The target is the colicin D immunity protein domain-containing protein from Gemella.

Target sequence: MDPMIEKMFNDNLLNFKIIVELVDYLRVKYGEEPSFTFACFKNGLNTEQTEDLLIFYSDITDEIATEDIHLLDRNLLIEKTKEKIPNLTDDNKIGEIVESYINCCFLLKDK

Starting minibinder sequence: SREQLRRRQRVRKAIQRLKALMIQLSRVLAEGQPDHEKVASLIEQIISTLQKAIANAEDEHAREVFEAILANKQEQLALIQARIAS

Folding the sequences together gives this model.
Amino acid sequence: MDPMIEKMFNDNLLNFKIIVELVDYLRVKYGEEPSFTFACFKNGLNTEQTEDLLIFYSDITDEIATEDIHLLDRNLLIEKTKEKIPNLTDDNKIGEIVESYINCCFLLKDK
Amino acid sequence: SREQLRRRQRVRKAIQRLKALMIQLSRVLAEGQPDHEKVASLIEQIISTLQKAIANAEDEHAREVFEAILANKQEQLALIQARIAS
């Protein structure tokens, strides 16, 4: 492996570990969050599909505040999810994945 | 307050996006012939996401973590961009 690439790879792994530890710190301070990744796994998604959906859902919800979550077009998310994962045709599974993302990222609890 | 909840939500979203982007970057870097343009693109997205997280971080420790990783990613971007330009 190219030495520059190897250093980037190792630094990126360390960056990721630090982020995971930060999540644990924030969970203790601000409370638990539902696991979107587990909802994806439970519904048969692989790692790449899960990553693609996280980035996609993050992109299309970037401008939506928590109080505006009712304006989110869930049917649009469902249809776009079908486009990204054509082998997942069960609307119940797709719906569970979409709702898991919303619960993870928009339903913050103050206690 | 409502503003505090918005900021925490934005940080939470940023963290989820960062984890996904970092996993994708790790996969691209592990390829036999890493696509340098794809590496640069992923690093730019990570930097943009970190900047949003920093802007919304109310917790001092969280901000310090994001800033440290941002500095590391900015260095990585400069290195890969120099490689692309050569």
């Amino acid at each position: 492996m190219d030495p520059m690439i190897e250093k980037m790879f190792n630094d990126n792994l360390l960056n990721f570990k630090i982020i995971v530890e930060l999540v644990d710190y924030l969970r203790v301070k601000y409370g638990e969050e539902p696991s979107f990744t587990f909802a994806c796994f439970k519904n048969g998604l692989n790692t790449e599909q899960t990553e693609d959906l996280l980035i996609f859902y993050s992109d299309i919800t970037d401008e939506i505040a928590t109080e505006d979550i009712h304006l989110l077009d869930r049917n649009l998310l469902i249809e776009k999810t079908k486009e990204k994962i054509p082998n997942l045709t069960d609307d119940n599974k797709i719906g569970e994945i979409v709702e898991s993302y919303i619960n993870c990222c928009f339903l913050l609890k103050d206690k | 307050s409502r503003e505090q909840l918005r900021r925490r939500q934005r940080v939470r979203k940023a963290i989820q996006r960062l984890k996904a982007l970092m996993i994708q970057l790790s996969r691209v870097l592990a390829e036999g012939q890493p696509d340098h343009e794809k590496v640069a693109s992923l690093i730019e997205q990570i930097i943009s996401t970190l900047q949003k997280a920093i802007a919304n971080a109310e917790d001092e420790h969280a901000r310090e973590v994001f800033e440290a990783i941002l500095a590391n990613k900015q260095e990585q971007l400069a290195l890969i961009q120099a490689r692309i330009a050569s």

All structures and effects on binding described here were computed by a predictive model rather than measured.

## Step 1: Q76N/L79Q

In the binder's third helix, Gln76 lay against target Met8, and Leu79 against target Met4. Substituting both was predicted to be neutral, so the starting design remained the running best. Both new residues kept those contacts, and Asn76 added a hydrogen bond to target Asp11. That bond may have been worth little, or been offset by placing a polar glutamine against methionine.

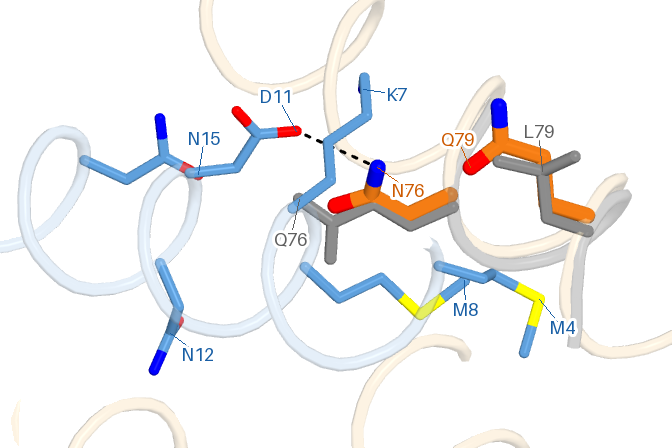
Q76N/L79Q near target Met4, Met8 and Asp11, with old side chains in gray, new ones in orange and target residues in blue. Only one of the repeated predictions is pictured each time, with dashes for its possible hydrogen bonds; the text follows the consensus of the predictions, so the two can differ.

## Step 2: H61Y/Q76N

Q76N was next paired with a substitution in the same helix at His61, which touched target Tyr25. The pair came out ahead in the prediction and became the running best. Tyr61 reached target Leu22 as well as Tyr25, while Asn76 stayed against target Met8 and hydrogen-bonded to Lys7 and Asp11. The larger ring or the shorter amide's polar contacts could have helped, but their contributions were not separated.

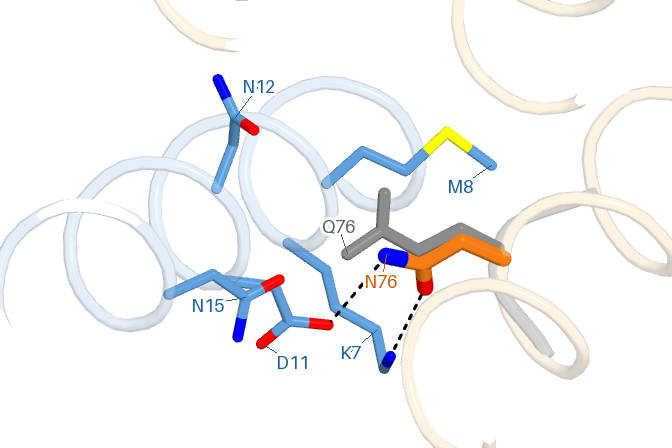
Q76N beside target Lys7, Met8 and Asp11.

## Step 3: Q16L/A20V

In the binder's first helix, Gln16 grazed target Leu54, Cys104 and Cys105, while Ala20 sat against target Glu51, Leu54 and Ile55. The prediction was essentially unchanged, and neither substitution was kept. Leu16 settled against target Leu54, Tyr101 and Cys105, and Val20 against Leu54, Ile55 and Ser58. Binder Leu21 lost target Ile55, so the added bulk may have redistributed the packing without improving it.

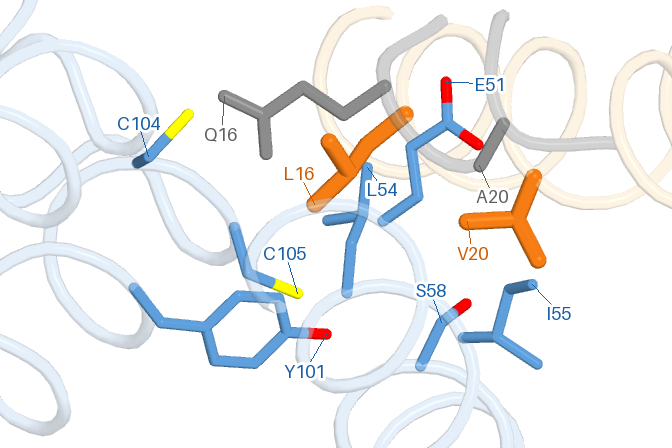
Q16L/A20V among target Leu54, Ile55, Ser58, Tyr101 and Cys105.

## Step 4: Q24H/L29V

Further along the first helix, Gln24 hydrogen-bonded to target Asp52, and Leu29 covered target Ile5, Met8 and Phe9. This variant came out level in the prediction and was set aside. His24 leaned on target Glu51 instead, and the shorter Val29 reached only Phe9 of the target. The contacts do not explain why the lost bond and thinner packing carried no evident cost.

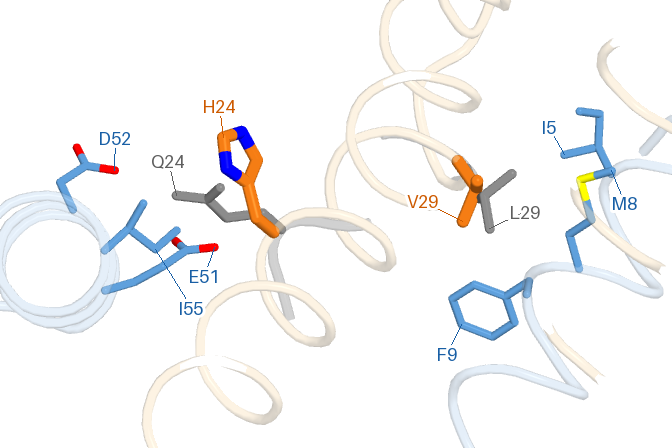
Q24H/L29V with target Ile5, Met8, Phe9, Glu51 and Asp52.

## Step 5: Q24A/I80S

This step shortened binder Gln24, the partner of target Asp52, and Ile80, which met target Met8 from the third helix. There was no predicted gain or loss, and the running best stood. Ala24 only brushed target Glu51, and Ser80 scarcely reached target Met4 and Met8. The original contacts may have been dispensable, although new ones elsewhere, including a hydrogen bond from binder Gln16 to target Glu33, could have compensated.

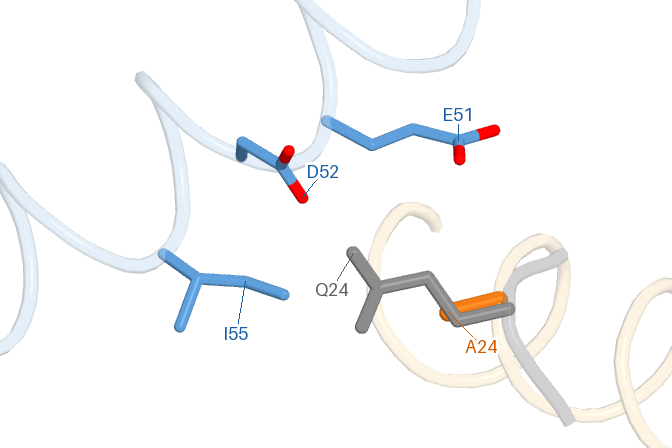
Q24A near target Glu51, Asp52 and Ile55.

## Step 6: Q16A

Binder Gln16, in marginal contact with target Leu54, Cys104 and Cys105, was trimmed to alanine. The substitution was predicted to be neutral and was not carried forward. Ala16 rested against target Leu54. Since this was a single substitution, it suggests that the glutamine's amide contributed little here.

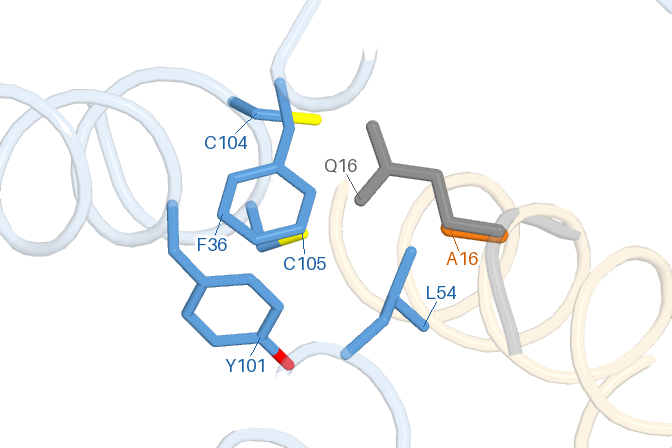
Q16A facing target Leu54, Tyr101, Cys104 and Cys105.

## Step 7: K19I/F66Y

Lys19 in the binder's first helix lay across target Phe16 and Ile19, and Phe66 in the third contacted target Ile19 and Leu22. Replacing them made no appreciable predicted difference, and both originals stayed. The new isoleucine touched target Phe16 and Leu54, while Tyr66 kept only target Leu22. Both positions thus let go of target Ile19, perhaps trading one hydrophobic contact for another of similar value.

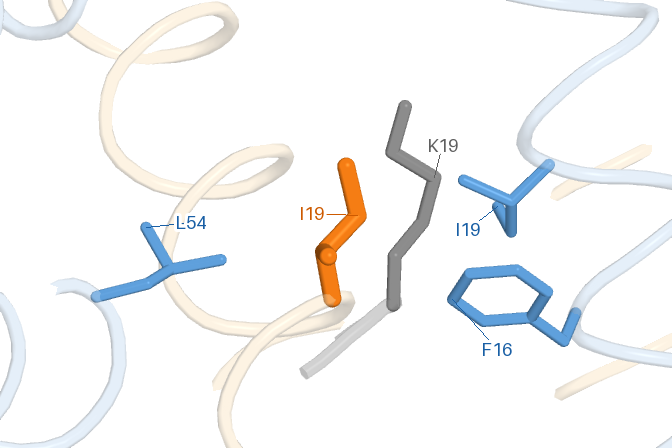
Binder K19I beside target Phe16, Ile19 and Leu54.

## Step 8: R12K/I69V

From the first helix, binder Arg12 formed a salt bridge with target Glu33 and a hydrogen bond to the backbone of Cys104. In the third, Ile69 spanned target Asn15, Ile18 and Ile19. The variant tied with the running best in the prediction and was not adopted. Lys12 preserved both polar interactions, plausibly because it too is long and positively charged. Val69 retained only target Asn15, a reduction that appeared tolerable in this pairing.

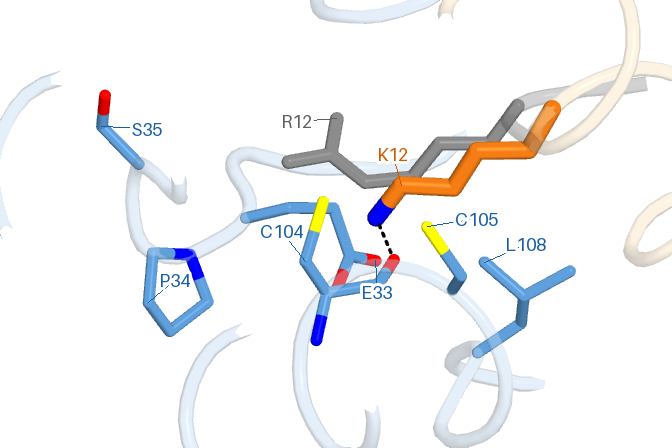
R12K with target Glu33, Cys104 and Cys105.

## Step 9: L5R/A30K

At opposite ends of the binder's first helix, Leu5 touched target Leu107 and Ala30 just reached target Phe9. Together the substitutions gave a predicted gain and entered the running best. Lys30 lay against target Phe9, whereas Arg5 found no stable partner. Elsewhere, binder Arg10 gained a salt bridge to target Glu67. Lysine's hydrocarbon stem may suit the aromatic ring, and extra positive charge may suit this acidic target, but neither substitution was tested alone.

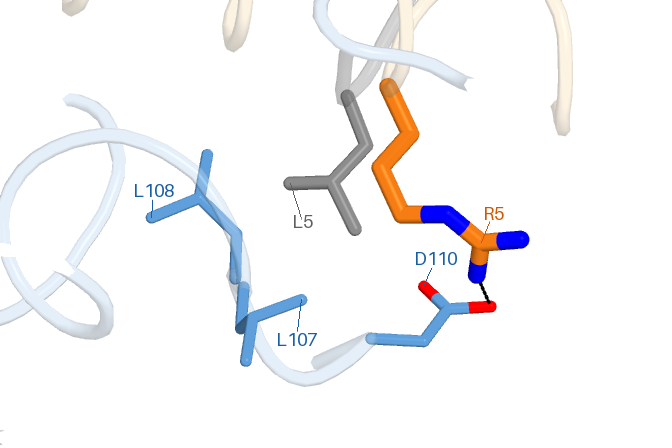
L5R near target Leu107, Leu108 and Asp110.

## Step 10: Q16S/I69T

Binder Gln16 now contacted target Cys104 and Cys105, and Ile69 still spanned target Asn15, Ile18 and Ile19. The small polar replacements came out behind in the prediction and were discarded. Ser16 kept only target Cys105, and Thr69 only target Asn15. Valine at position 69 had shed the same contacts without a penalty, so their loss alone is a poor explanation. A hydroxyl beside the target's isoleucines may have been unfavorable, though Ser16 could also have been responsible.

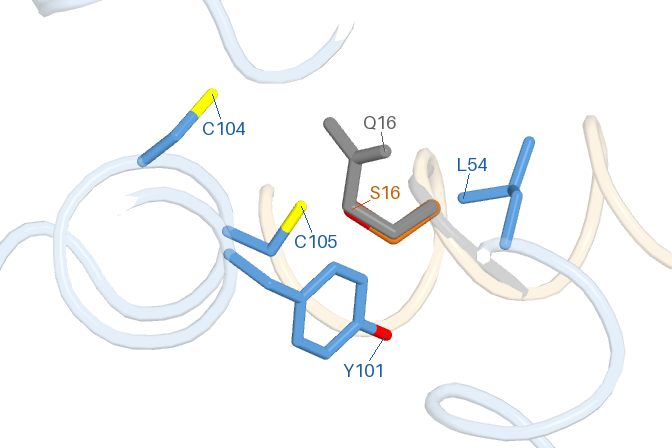
Q16S beside target Leu54, Tyr101, Cys104 and Cys105.

## Step 11: H36L

His36, in the binder's second helix, made glancing contact with target Ile5. Leucine was predicted to be neutral here, leaving the running best unchanged. Its contact with target Ile5 was just as faint, suggesting that this position lay too far out to reward a hydrophobic side chain. Binder Arg12 also lost its salt bridge to target Glu33, at no apparent cost.

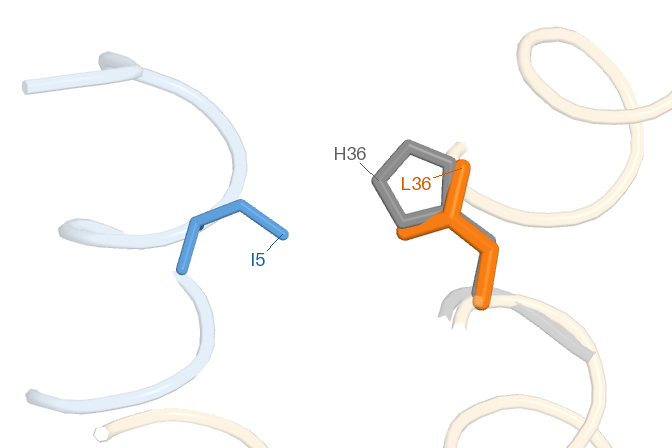
H36L near target Ile5.

## Step 12: V65L

Val65 in the binder's third helix rested on target Leu22. Lengthening it to leucine was predicted to be beneficial, and the variant became the running best. Leu65 kept target Leu22 and extended to Ile18, while binder Tyr61 lost its own contact with Leu22. Here the gain belonged to a single substitution. Leucine probably filled this hydrophobic patch more fully, and it also generally suits a helix better than the beta-branched valine.

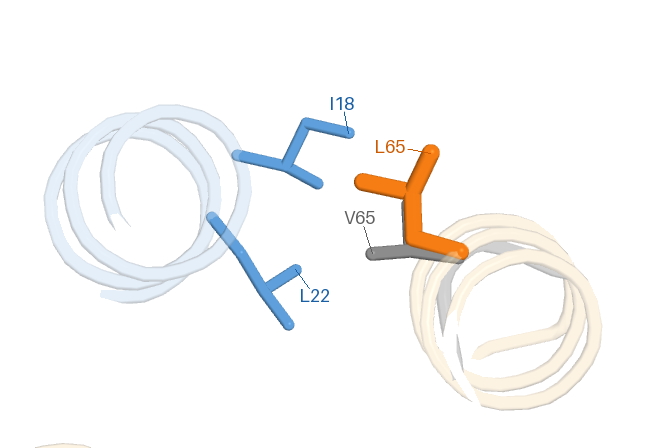
V65L against target Ile18 and Leu22.

## Step 13: Q16Y

Binder Gln16, by now lying against target Tyr101 and Cys105, was replaced with tyrosine. The prediction put the variant neither ahead nor behind, so glutamine stayed. Tyr16 added target Leu54 and Cys104 to those contacts, but binder Arg12 lost its hydrogen bond to the Cys104 backbone. These changes may have cancelled, although the neutral results with leucine and alanine also suggest that size mattered little at this position.

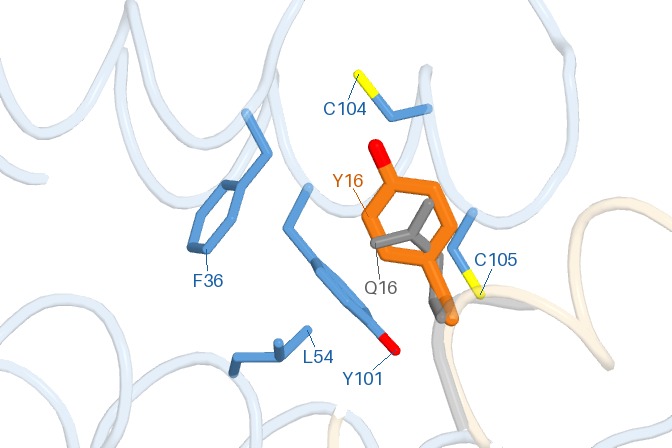
Q16Y among target Leu54, Tyr101, Cys104 and Cys105.

## Step 14: R5L/Y61H

This step restored two starting residues in place of binder Arg5, now touching target Asp110, and Tyr61, touching target Tyr25. The double reversion was predicted to be neutral and was not retained. Leu5 met target Lys109, and His61 kept target Tyr25. This hints that Lys30 and Asn76 mattered more in the earlier paired gains, but the background had changed. Binder Leu65, for example, may have made tyrosine's reach toward target Leu22 redundant.

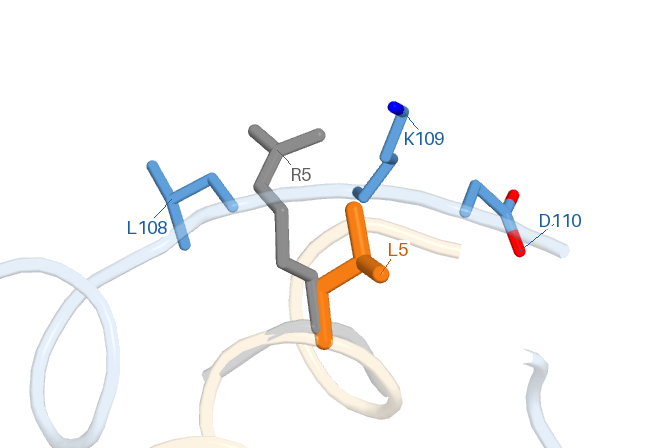
R5L near target Leu108, Lys109 and Asp110.

## Step 15: L79Y

Late in the binder's third helix, Leu79 contacted target Met4 and Lys7. Tyrosine brought no predicted gain or loss, and leucine was kept. Tyr79 held only target Met4, and neighboring Ile80 lost target Met8. Leucine, glutamine and tyrosine had all reached Met4, which suggests a permissive site at the edge of the interface.

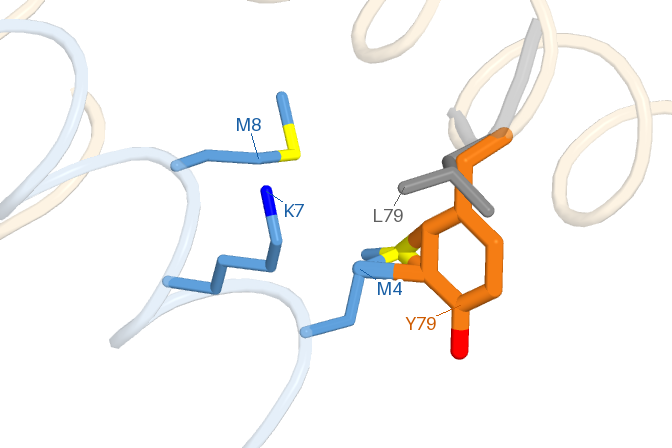
L79Y with target Met4, Lys7 and Met8.

## Step 16: R12I/A62L

Binder Arg12 hydrogen-bonded to the backbone of target Cys104 and lay against that residue and Leu107, while Ala62 in the third helix touched target Leu22. The substitutions produced a predicted loss and were dropped. Ile12 contacted target Leu26, Cys105 and Leu107, and Leu62 spread over target Leu22, Tyr25 and Leu26. The Cys104 bond disappeared, as did one from binder Gln9 to the backbone of target Phe106. New hydrophobic contacts may not have repaid the lost charge and bonds, or Leu62 may have crowded the interface.

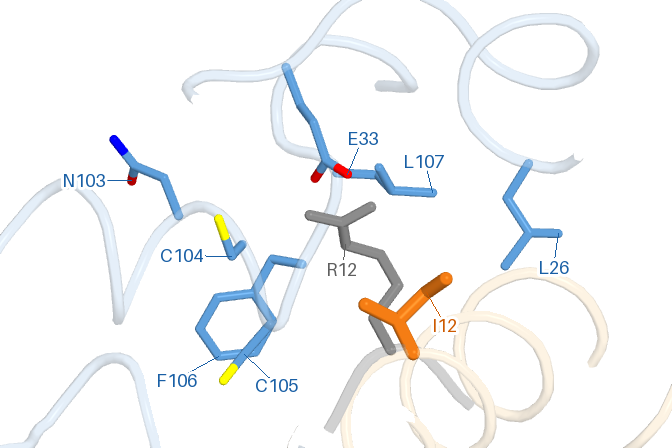
R12I among target Leu26, Cys104, Cys105 and Leu107.

## Step 17: R8Y/R12N

Binder Arg12, with its contacts to target Cys104 and Leu107, was substituted along with Arg8, which sat a helical turn away and formed a salt bridge with target Asp110. The pair was predicted to be deleterious, and both arginines stayed. Tyr8 lay against target Leu26 and Tyr30, while Asn12 hardly reached target Cys104 and Cys105. Reduced reach and the removal of positive charge facing an acidic target are likely reasons, though the loss cannot be assigned to either position.

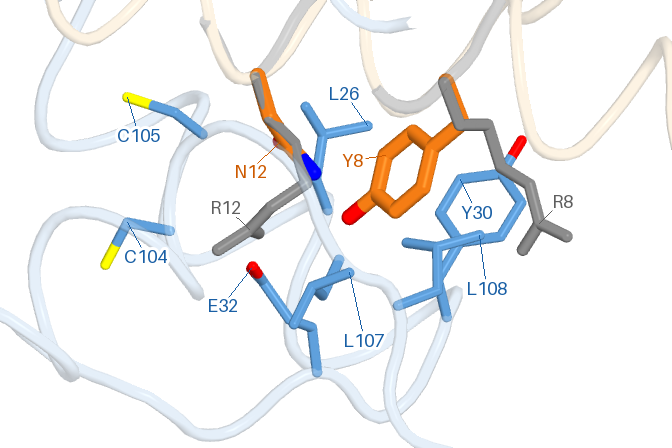
R8Y/R12N near target Leu26, Tyr30, Cys104 and Cys105.

## The resulting design

The overall best design came from step 12 and carried L5R/A30K/H61Y/V65L/Q76N. It came out far ahead of the starting design in the prediction, with a confidently modelled interface.

Final sequence: SREQRRRRQRVRKAIQRLKALMIQLSRVLKEGQPDHEKVASLIEQIISTLQKAIANAEDEYARELFEAILANKQENLALIQARIAS

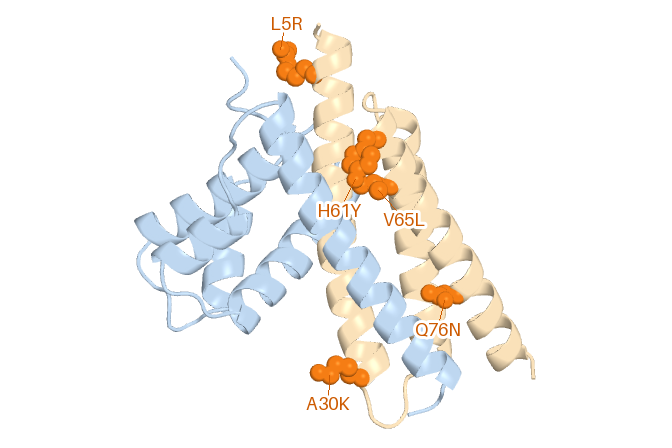
The final complex, with the target in pale blue, the binder in pale orange and side chains that differ from the start as orange spheres.

The predictions favored a binder whose first and third helices covered the target's hydrophobic stretch of Phe16, Ile18, Ile19 and Leu22. Binder Met22, Leu65, Phe66 and Ile69 supplied much of this packing, and leucine at position 65 was the only improvement isolated to one substitution. Alongside them, binder Asn72, Lys73 and Asn76 offered hydrogen bonds to the polar patch of target Lys7, Asp11, Asn12 and Asn15. Asparagine at binder position 76 and lysine at 30, against target Phe9, were each favored as part of a pair.

The predictions also favored long, basic side chains on the first helix. Binder Arg8, Arg17 and Arg27 paired with target carboxylates, while Arg12 and Lys13 bonded to the target backbone, and lysine was tolerated at position 12. Extra bulk at binder positions 16, 20 and 79, or leucine at 36, brought no predicted benefit. The changes to avoid, each seen only as a pair, were replacing Arg12 with an uncharged residue while enlarging Ala62 or removing Arg8, and placing small polar residues at positions 16 and 69.